Researcher: The target is a GNAT family acetyltransferase from Spirochaetia: MDNFNPEPLSIRPFRPEDRNDVRALWKSAGLVRPWNNPDADINRKLRVDPELFLVAVWKEDLVGTVMGGYDGHRGWVNYLATDPEYRNRGIARKLVQHLETELLKRGCPKINLQIREENQEVRAFYEKLGYSVDAAISMGKRMIEDSLSQDIEPKS

The starting nanobody, numbered sequentially along its chain, is: QVQLQESGGGLVQAGGSLRLSCAASGRTLNIYFMAWFRQTPGKEREFVAAIYFDDDLPLYADSVKGRLTISRGNAKNTVSLQMNVLKPDDTAVYYCAAFVIRRGGSAFYWGQGTQVTVSS

In silico complex, binder last:
Amino acid sequence: MDNFNPEPLSIRPFRPEDRNDVRALWKSAGLVRPWNNPDADINRKLRVDPELFLVAVWKEDLVGTVMGGYDGHRGWVNYLATDPEYRNRGIARKLVQHLETELLKRGCPKINLQIREENQEVRAFYEKLGYSVDAAISMGKRMIEDSLSQDIEPKS
Amino acid sequence: QVQLQESGGGLVQAGGSLRLSCAASGRTLNIYFMAWFRQTPGKEREFVAAIYFDDDLPLYADSVKGRLTISRGNAKNTVSLQMNVLKPDDTAVYYCAAFVIRRGGSAFYWGQGTQVTVSS
Repeated sequence: MDNFNPEPLSIRPFRPEDRNDVRALWKSAGLVRPWNNPDADINRKLRVDPELFLVAVWKEDLVGTVMGGYDGHRGWVNYLATDPEYRNRGIARKLVQHLETELLKRGCPKINLQIREENQEVRAFYEKLGYSVDAAISMGKRMIEDSLSQDIEPKS
Repeated sequence: QVQLQESGGGLVQAGGSLRLSCAASGRTLNIYFMAWFRQTPGKEREFVAAIYFDDDLPLYADSVKGRLTISRGNAKNTVSLQMNVLKPDDTAVYYCAAFVIRRGGSAFYWGQGTQVTVSS
């Protein structure tokens, strides 16, 4: 009945030793796709406001992530993930709340995120936290190929 | 409408203490968090502390951690900011803020501010 113990939950910035656990978590959460490279995403994030890359740790187990961003105009929520065995324990909510505070510290006036159109469960989660759908179309353009089938160095 | 009223500001000597309060009023308030910001002349408003209402989680700016404490007040929809070991650098107008979740649109609301002056 009461499996959650908030004292062992810690939310802190990502550290290099977390890399393997973060990749495993993202894979188990279905966030690793053929067109992205999680190591490249981590490497790029470590060069840009790495304090906004947060992990949740429960009794030394990495159980959640959120990759936040601030571009001087908007905050961003990316890579929000929780360990499926730790679902429904408020971990995602606490990750978002900690990120919101980090963004408030930076004077961020508004936080954006993207949700797949069909994912009503994720939409409902954010709506409970005060997020709402913007009347806007999201557009994207792929600039750099990030396929997992490509090595960092080409074979000779 | 949501209105926020700060109180408790004033003049205090360095090393002293003050307690600020803020009360939110309005119809059907579903407060997500309440927060304190501060502003000195010529600078942008800066975050000080927030408390999330669902589990009373307090979060702080690094510059004030350990000296300032945000908590829920005794009255409904009230928060307080206990300010200890005050420094001249803490001199500012302190603004209460609330993020309120409403049907048809959530919004951020500001109080009018209360002056805190810390003399050396």

Where does it sit?

Modeller: The structures and binding effects discussed here all come from computation, with nothing measured. The target's site is mostly helical, spanning R93 to K105 plus K128 and L129, with G130 and S132 in a loop. The nanobody's CDR loops cover much of it, while its framework residues F47, Y60 and D62 meet the end around target K105.

Researcher: With that design as the parent, what do Y32A, D54G, L57W and F99L do?

Modeller: Predicted binding is much weaker. Y32, in CDR1, hydrogen-bonds to target E100 and packs against it and L129, while D54, in CDR2, forms a salt bridge with target R93. Alanine and glycine keep none of this, and L99, in CDR3, loses the contact with target G130. W57 reaches target I11 and K94, which apparently cannot compensate.

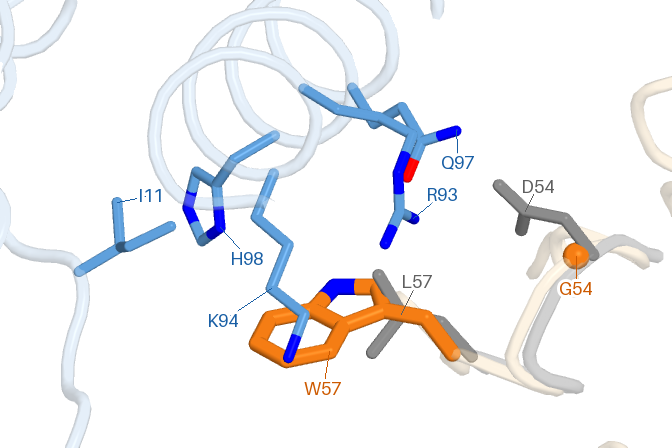
L57W and D54G near target I11, R93, K94, Q97 and H98, with old side chains gray, new ones orange and target residues blue. Each close-up shows one of several predicted models, with close polar atoms joined by dashes; the description keeps to bonds found in a majority of the models.

Researcher: What about Y32L with F99Y?

Modeller: This mutant is far less likely to bind, by the model, and has no reliable placement on the target. Leucine lacks the hydroxyl that Y32 offers target E100, and tyrosine adds one where F99 rests on target G130. Either could matter.

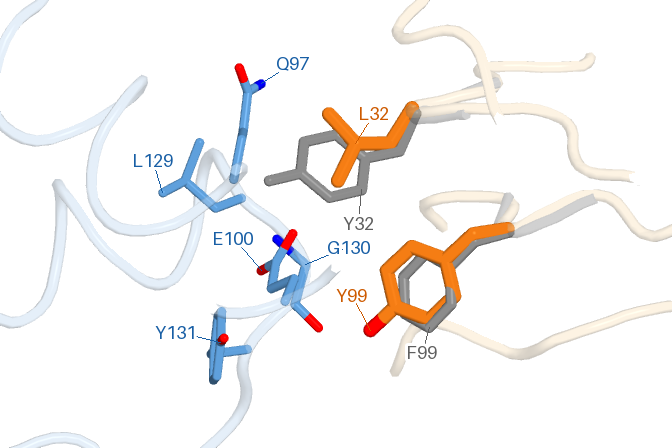
F99Y and Y32L overlaid near target Q97, E100, L129, G130 and Y131.

Researcher: And D55N with D56N, in CDR2?

Modeller: Predicted affinity increases, and this mutant becomes the parent. D55 has salt bridges with target R93 and K94, whereas N55 hydrogen-bonds to target Q97. Position 56 makes no lasting contact either way. An amide can both donate and accept hydrogen bonds, which may suit glutamine, and the loop may benefit from having fewer crowded negative charges.

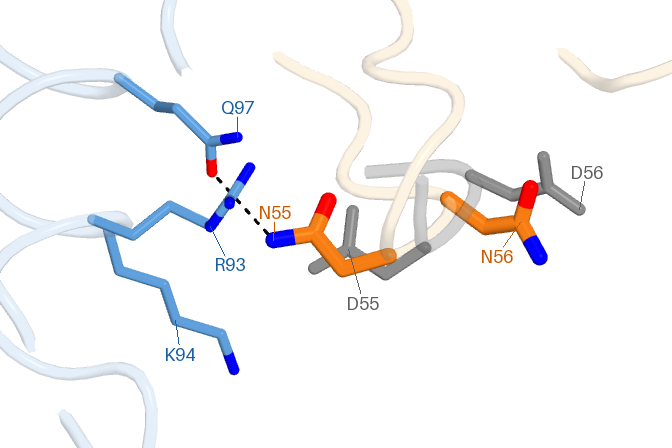
D55N and D56N beside target R93, K94 and Q97.

Researcher: How do D54S, F99N, S106A and A107R fare together?

Modeller: They give a better predicted binder, which takes over as parent. S54 gives up the salt bridge to target R93 but retains a hydrogen bond to Q97. In CDR3, A106 packs against target G130 and bonds to it backbone to backbone, where serine had a hydrogen bond to that backbone. G104 gains a backbone bond to target S132, and Y52 switches a hydrogen bond from target E100 to T101. N99 and R107 have no persistent partners. A better-seated CDR3 is plausible, but no single substitution can be credited.

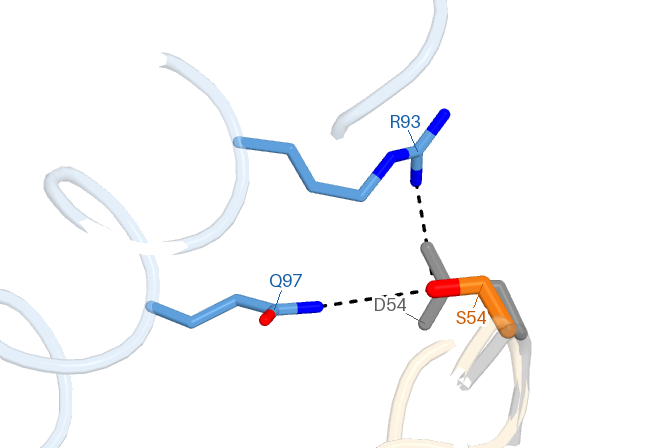
D54S beside target R93 and Q97.

Researcher: What happens with Y32F, Y52H and S54Y?

Modeller: Predicted affinity falls sharply. F32 still touches target L129 but cannot hydrogen-bond to E100. H52 keeps the bond to target T101 while losing the one to the Q97 backbone, and Y54 trades target Q97 for K94 and H98. The nanobody shifts and finds fresh packing, which seems a poor substitute for the lost hydrogen bonds.

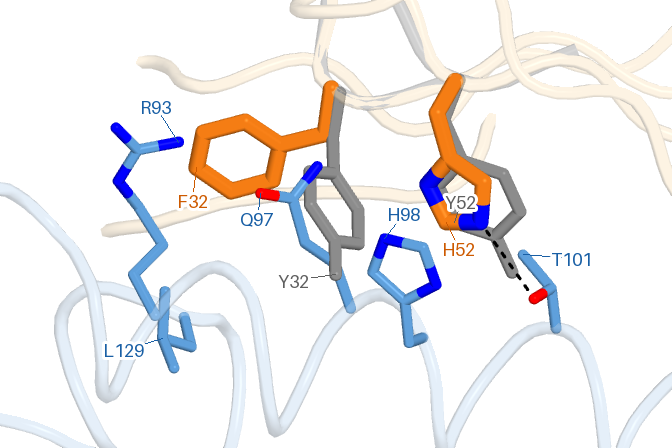
Y52H and Y32F, with the binders superimposed, near target R93, Q97, H98, T101 and L129.

Researcher: And N55I with L59F?

Modeller: Predicted binding is weaker, so the parent stays. I55 leans on target K94 instead of hydrogen-bonding to Q97, and S54 and L57 lose their hold on Q97 too. F59 covers target H98 and T101 just as leucine does. The loss of polar partners for Q97 is a possible cause, though the larger ring may contribute.

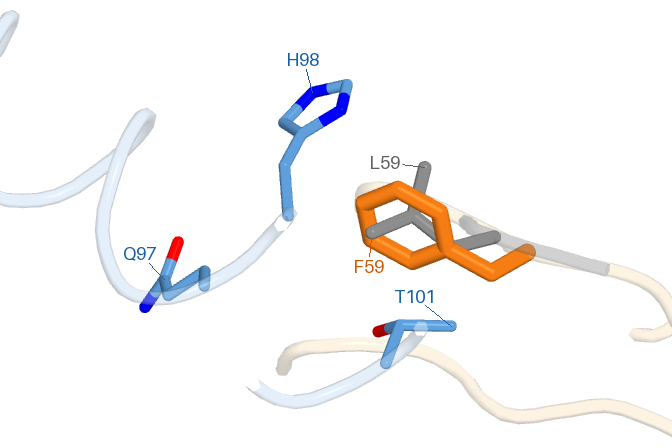
L59F beside target Q97, H98 and T101.

Researcher: What comes of Y32N, Y52N, N55L and I101F?

Modeller: The result is a far poorer predicted binder, with no dependable docking position. Both tyrosines shrink, leucine cannot reproduce the hydrogen bond from N55 to target Q97, and a ring replaces the isoleucine lying against target G130. Their separate effects cannot be untangled.

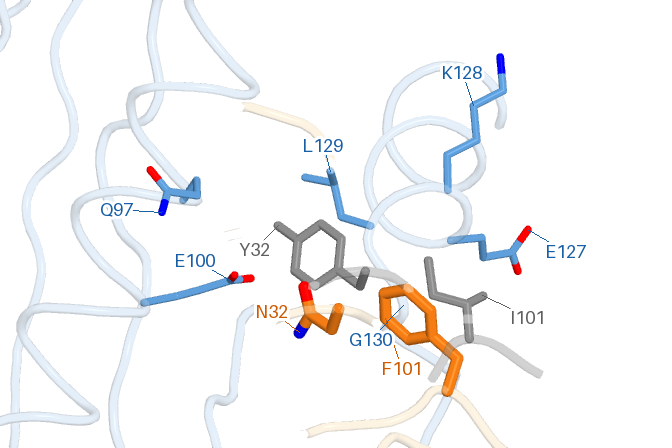
Y32N and I101F near target Q97, E100, E127, K128, L129 and G130.

Researcher: How about S54D, R102G and A106G?

Modeller: Predicted affinity is essentially unchanged, and the parent is kept. D54 restores the salt bridge to target R93 and still bonds to Q97. G106 keeps the backbone bond to target G130 without alanine's packing, and position 102 has no steady contact before or after. An extra salt bridge need not help, perhaps because exposed charges are already well satisfied by water.

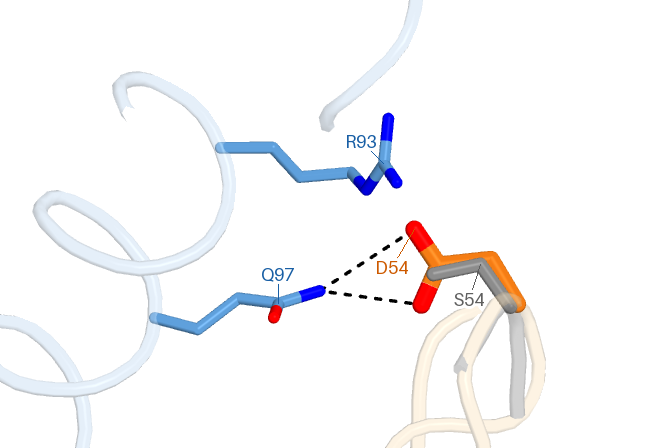
S54D beside target R93 and Q97.

Researcher: And L29E, S54D, N55D and I101P?

Modeller: By the model, this mutant is much less likely to bind, and its placement is uncertain. The parent's contacts with target Q97 and G130 are at stake. Both aspartates occur in the starting design, which does dock, so suspicion falls more on the others. Proline may distort CDR3, and L29, which has no steady target contact, may support CDR1.

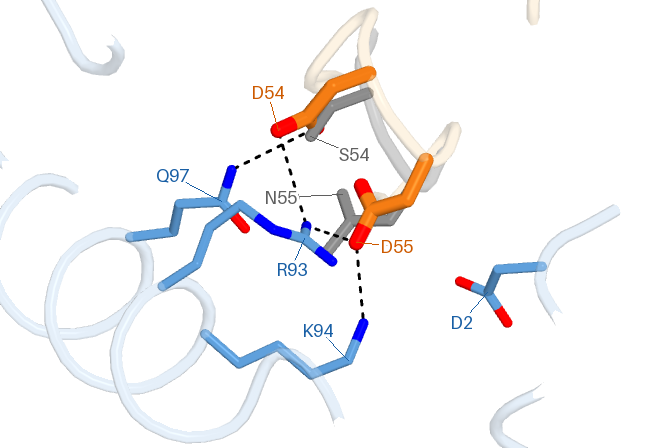
N55D and S54D near target D2, R93, K94 and Q97.

Researcher: What do P58A, R102G and A106G do?

Modeller: Predicted affinity is higher, making this the new parent. The contacts do not explain why: positions 58 and 102 stay clear of the target, and G106 simply preserves the backbone bond to target G130. Removing proline might relax CDR2. However, the earlier mutant with these glycines also carried S54D, so the comparison does not isolate P58A.

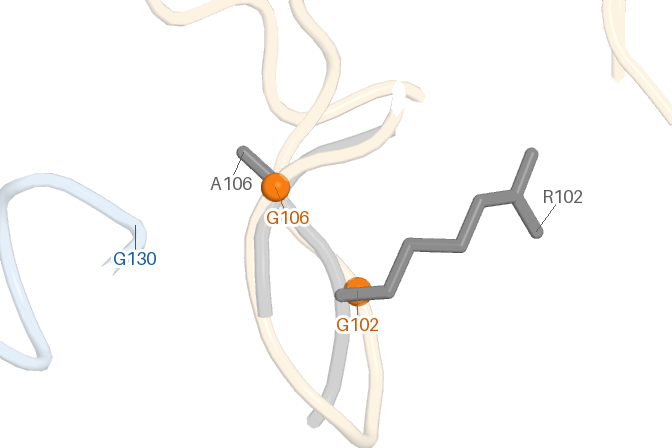
A106G and R102G near target G130.

Researcher: How does the model treat Y32I, Y52N, L57E and F108D?

Modeller: Predicted binding is far weaker. The nanobody docks differently, with I32 against target R33 and R116, and N52 against target W35. E57 loses leucine's packing on target Q97 and H98, and D108 loses a glancing contact with target L104. Stripping out so much aromatic and nonpolar surface probably leaves too little to hold the original site.

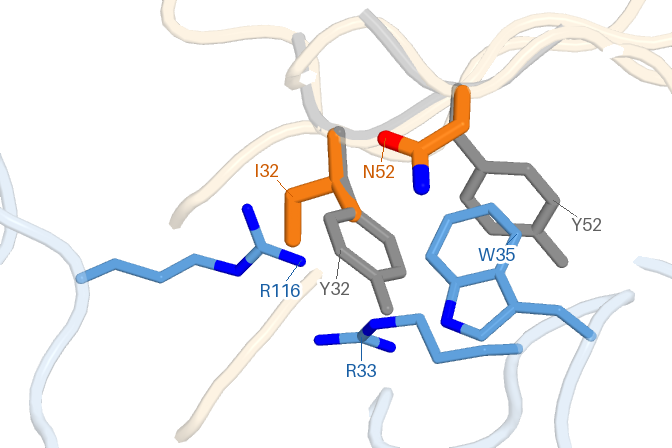
Y32I and Y52N, with the binders superimposed, near target R33, W35 and R116.

Researcher: And Y32K, S54P, L57G and L59E?

Modeller: Predicted affinity is much lower, and no convincing complex emerges. Proline cannot supply the hydrogen bonds S54 now makes to target R93 and Q97. The leucines covering target Q97, H98 and T101 are gone, as is the tyrosine at target E100. Lysine might pair with that glutamate in principle, but nothing here shows it.

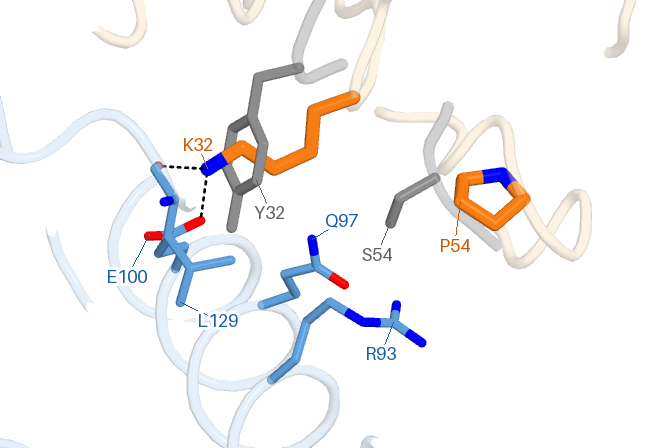
Y32K and S54P near target R93, Q97, E100 and L129.

Researcher: What about S54Y with L59N?

Modeller: This is a much poorer predicted binder. Y54 merely packs against target R93, forfeiting both of serine's hydrogen bonds. N59 gains a hydrogen bond to target T101 but no longer covers H98, and Y52 swaps its bond from target T101 to E100. Position 54 may be better served by a short polar group, and 59 by a nonpolar one.

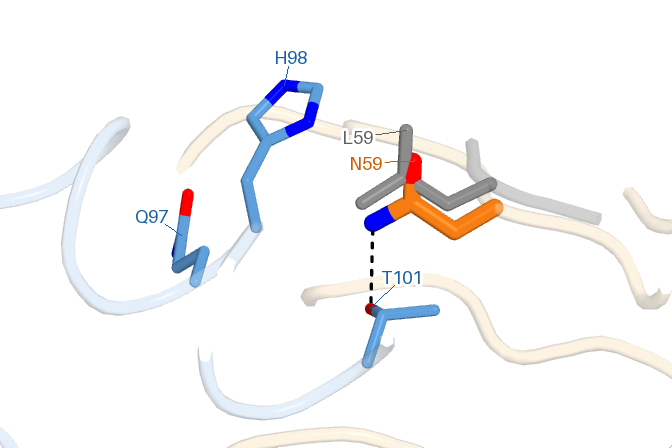
L59N beside target Q97, H98 and T101.

Researcher: What do I101V, G104S and G105L do in CDR3?

Modeller: Predicted affinity decreases steeply. The shorter V101 retains target G130 but misses L129. The backbone bonds from position 104 to target S132 and from G106 to target G130 both vanish, and L105 finds no stable contact. Glycine allows backbone angles that other residues resist, so adding side chains may keep this loop from lying against the target.

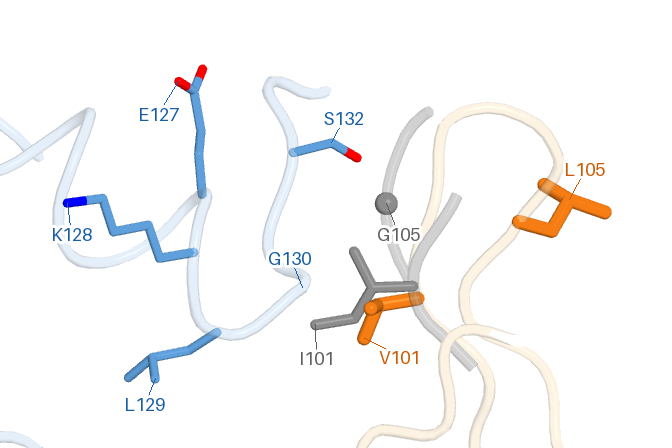
I101V and G105L near target E127, K128, L129, G130 and S132.

Researcher: And S54E, L59V and G105S?

Modeller: Predicted binding is considerably weaker. E54 forms a salt bridge with target R93 but loses the bond to Q97. V59 reaches target T101 but not H98, while S105 only grazes the target loop, as glycine does. L57 also leaves target Q97, and F47 leaves target T101, which suggests a looser fit along the helix.

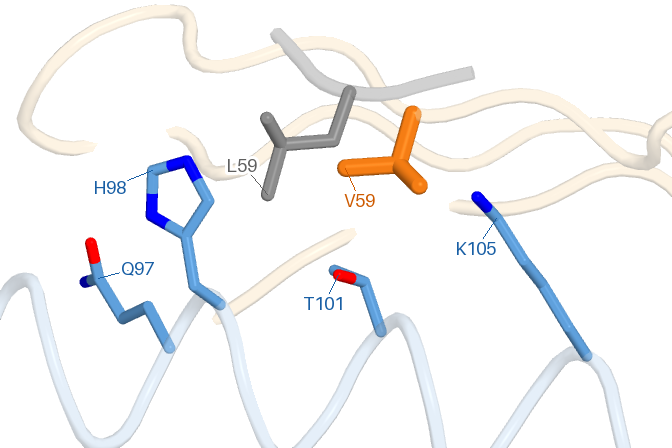
L59V near target Q97, H98, T101 and K105.

Researcher: Which design comes out best overall?

Modeller: The standing parent, which carries D54S, D55N, D56N, P58A, F99N, R102G, S106G and A107R. Its predicted binding is far stronger than the starting design's, and its interface is modelled with confidence: QVQLQESGGGLVQAGGSLRLSCAASGRTLNIYFMAWFRQTPGKEREFVAAIYFSNNLALYADSVKGRLTISRGNAKNTVSLQMNVLKPDDTAVYYCAANVIGRGGGRFYWGQGTQVTVSS

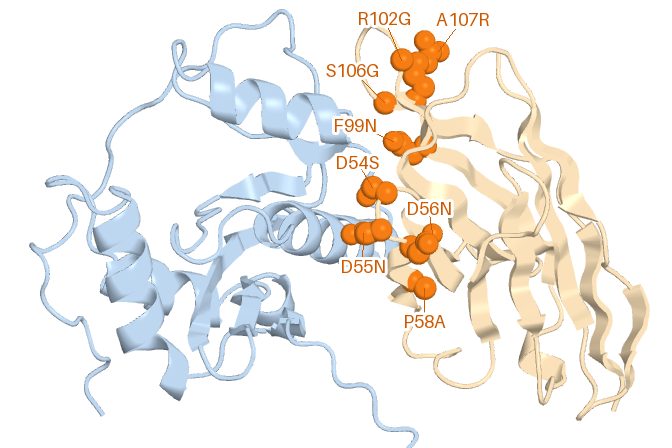
The whole final complex, with the target pale blue, the binder pale orange and side chains that differ from the start as orange spheres.

Researcher: What does this target want from a binder?

Modeller: The predictions favor tyrosines at binder position 32, against target E100 and L129, and at 52, against target Q97 and T101. Small neutral polar residues at 54 and 55 suit target Q97, although aspartate at 54 appears tolerated. Leucines at 57 and 59 cover the helix around target H98, F33 and F47 pack on target L104, and Y60 and D62 hold target K105. In CDR3, the favored arrangement has isoleucine at 101 against target L129 and G130, with glycines at 104 to 106 letting the backbone bond to the target loop.

The predictions argue against replacing either tyrosine, putting long or bulky residues at 54, shortening L59, adding side chains at 104 and 105, or trading the Q97 hydrogen bond for a salt bridge. Because substitutions always come in groups here, these preferences remain inferences about individual positions.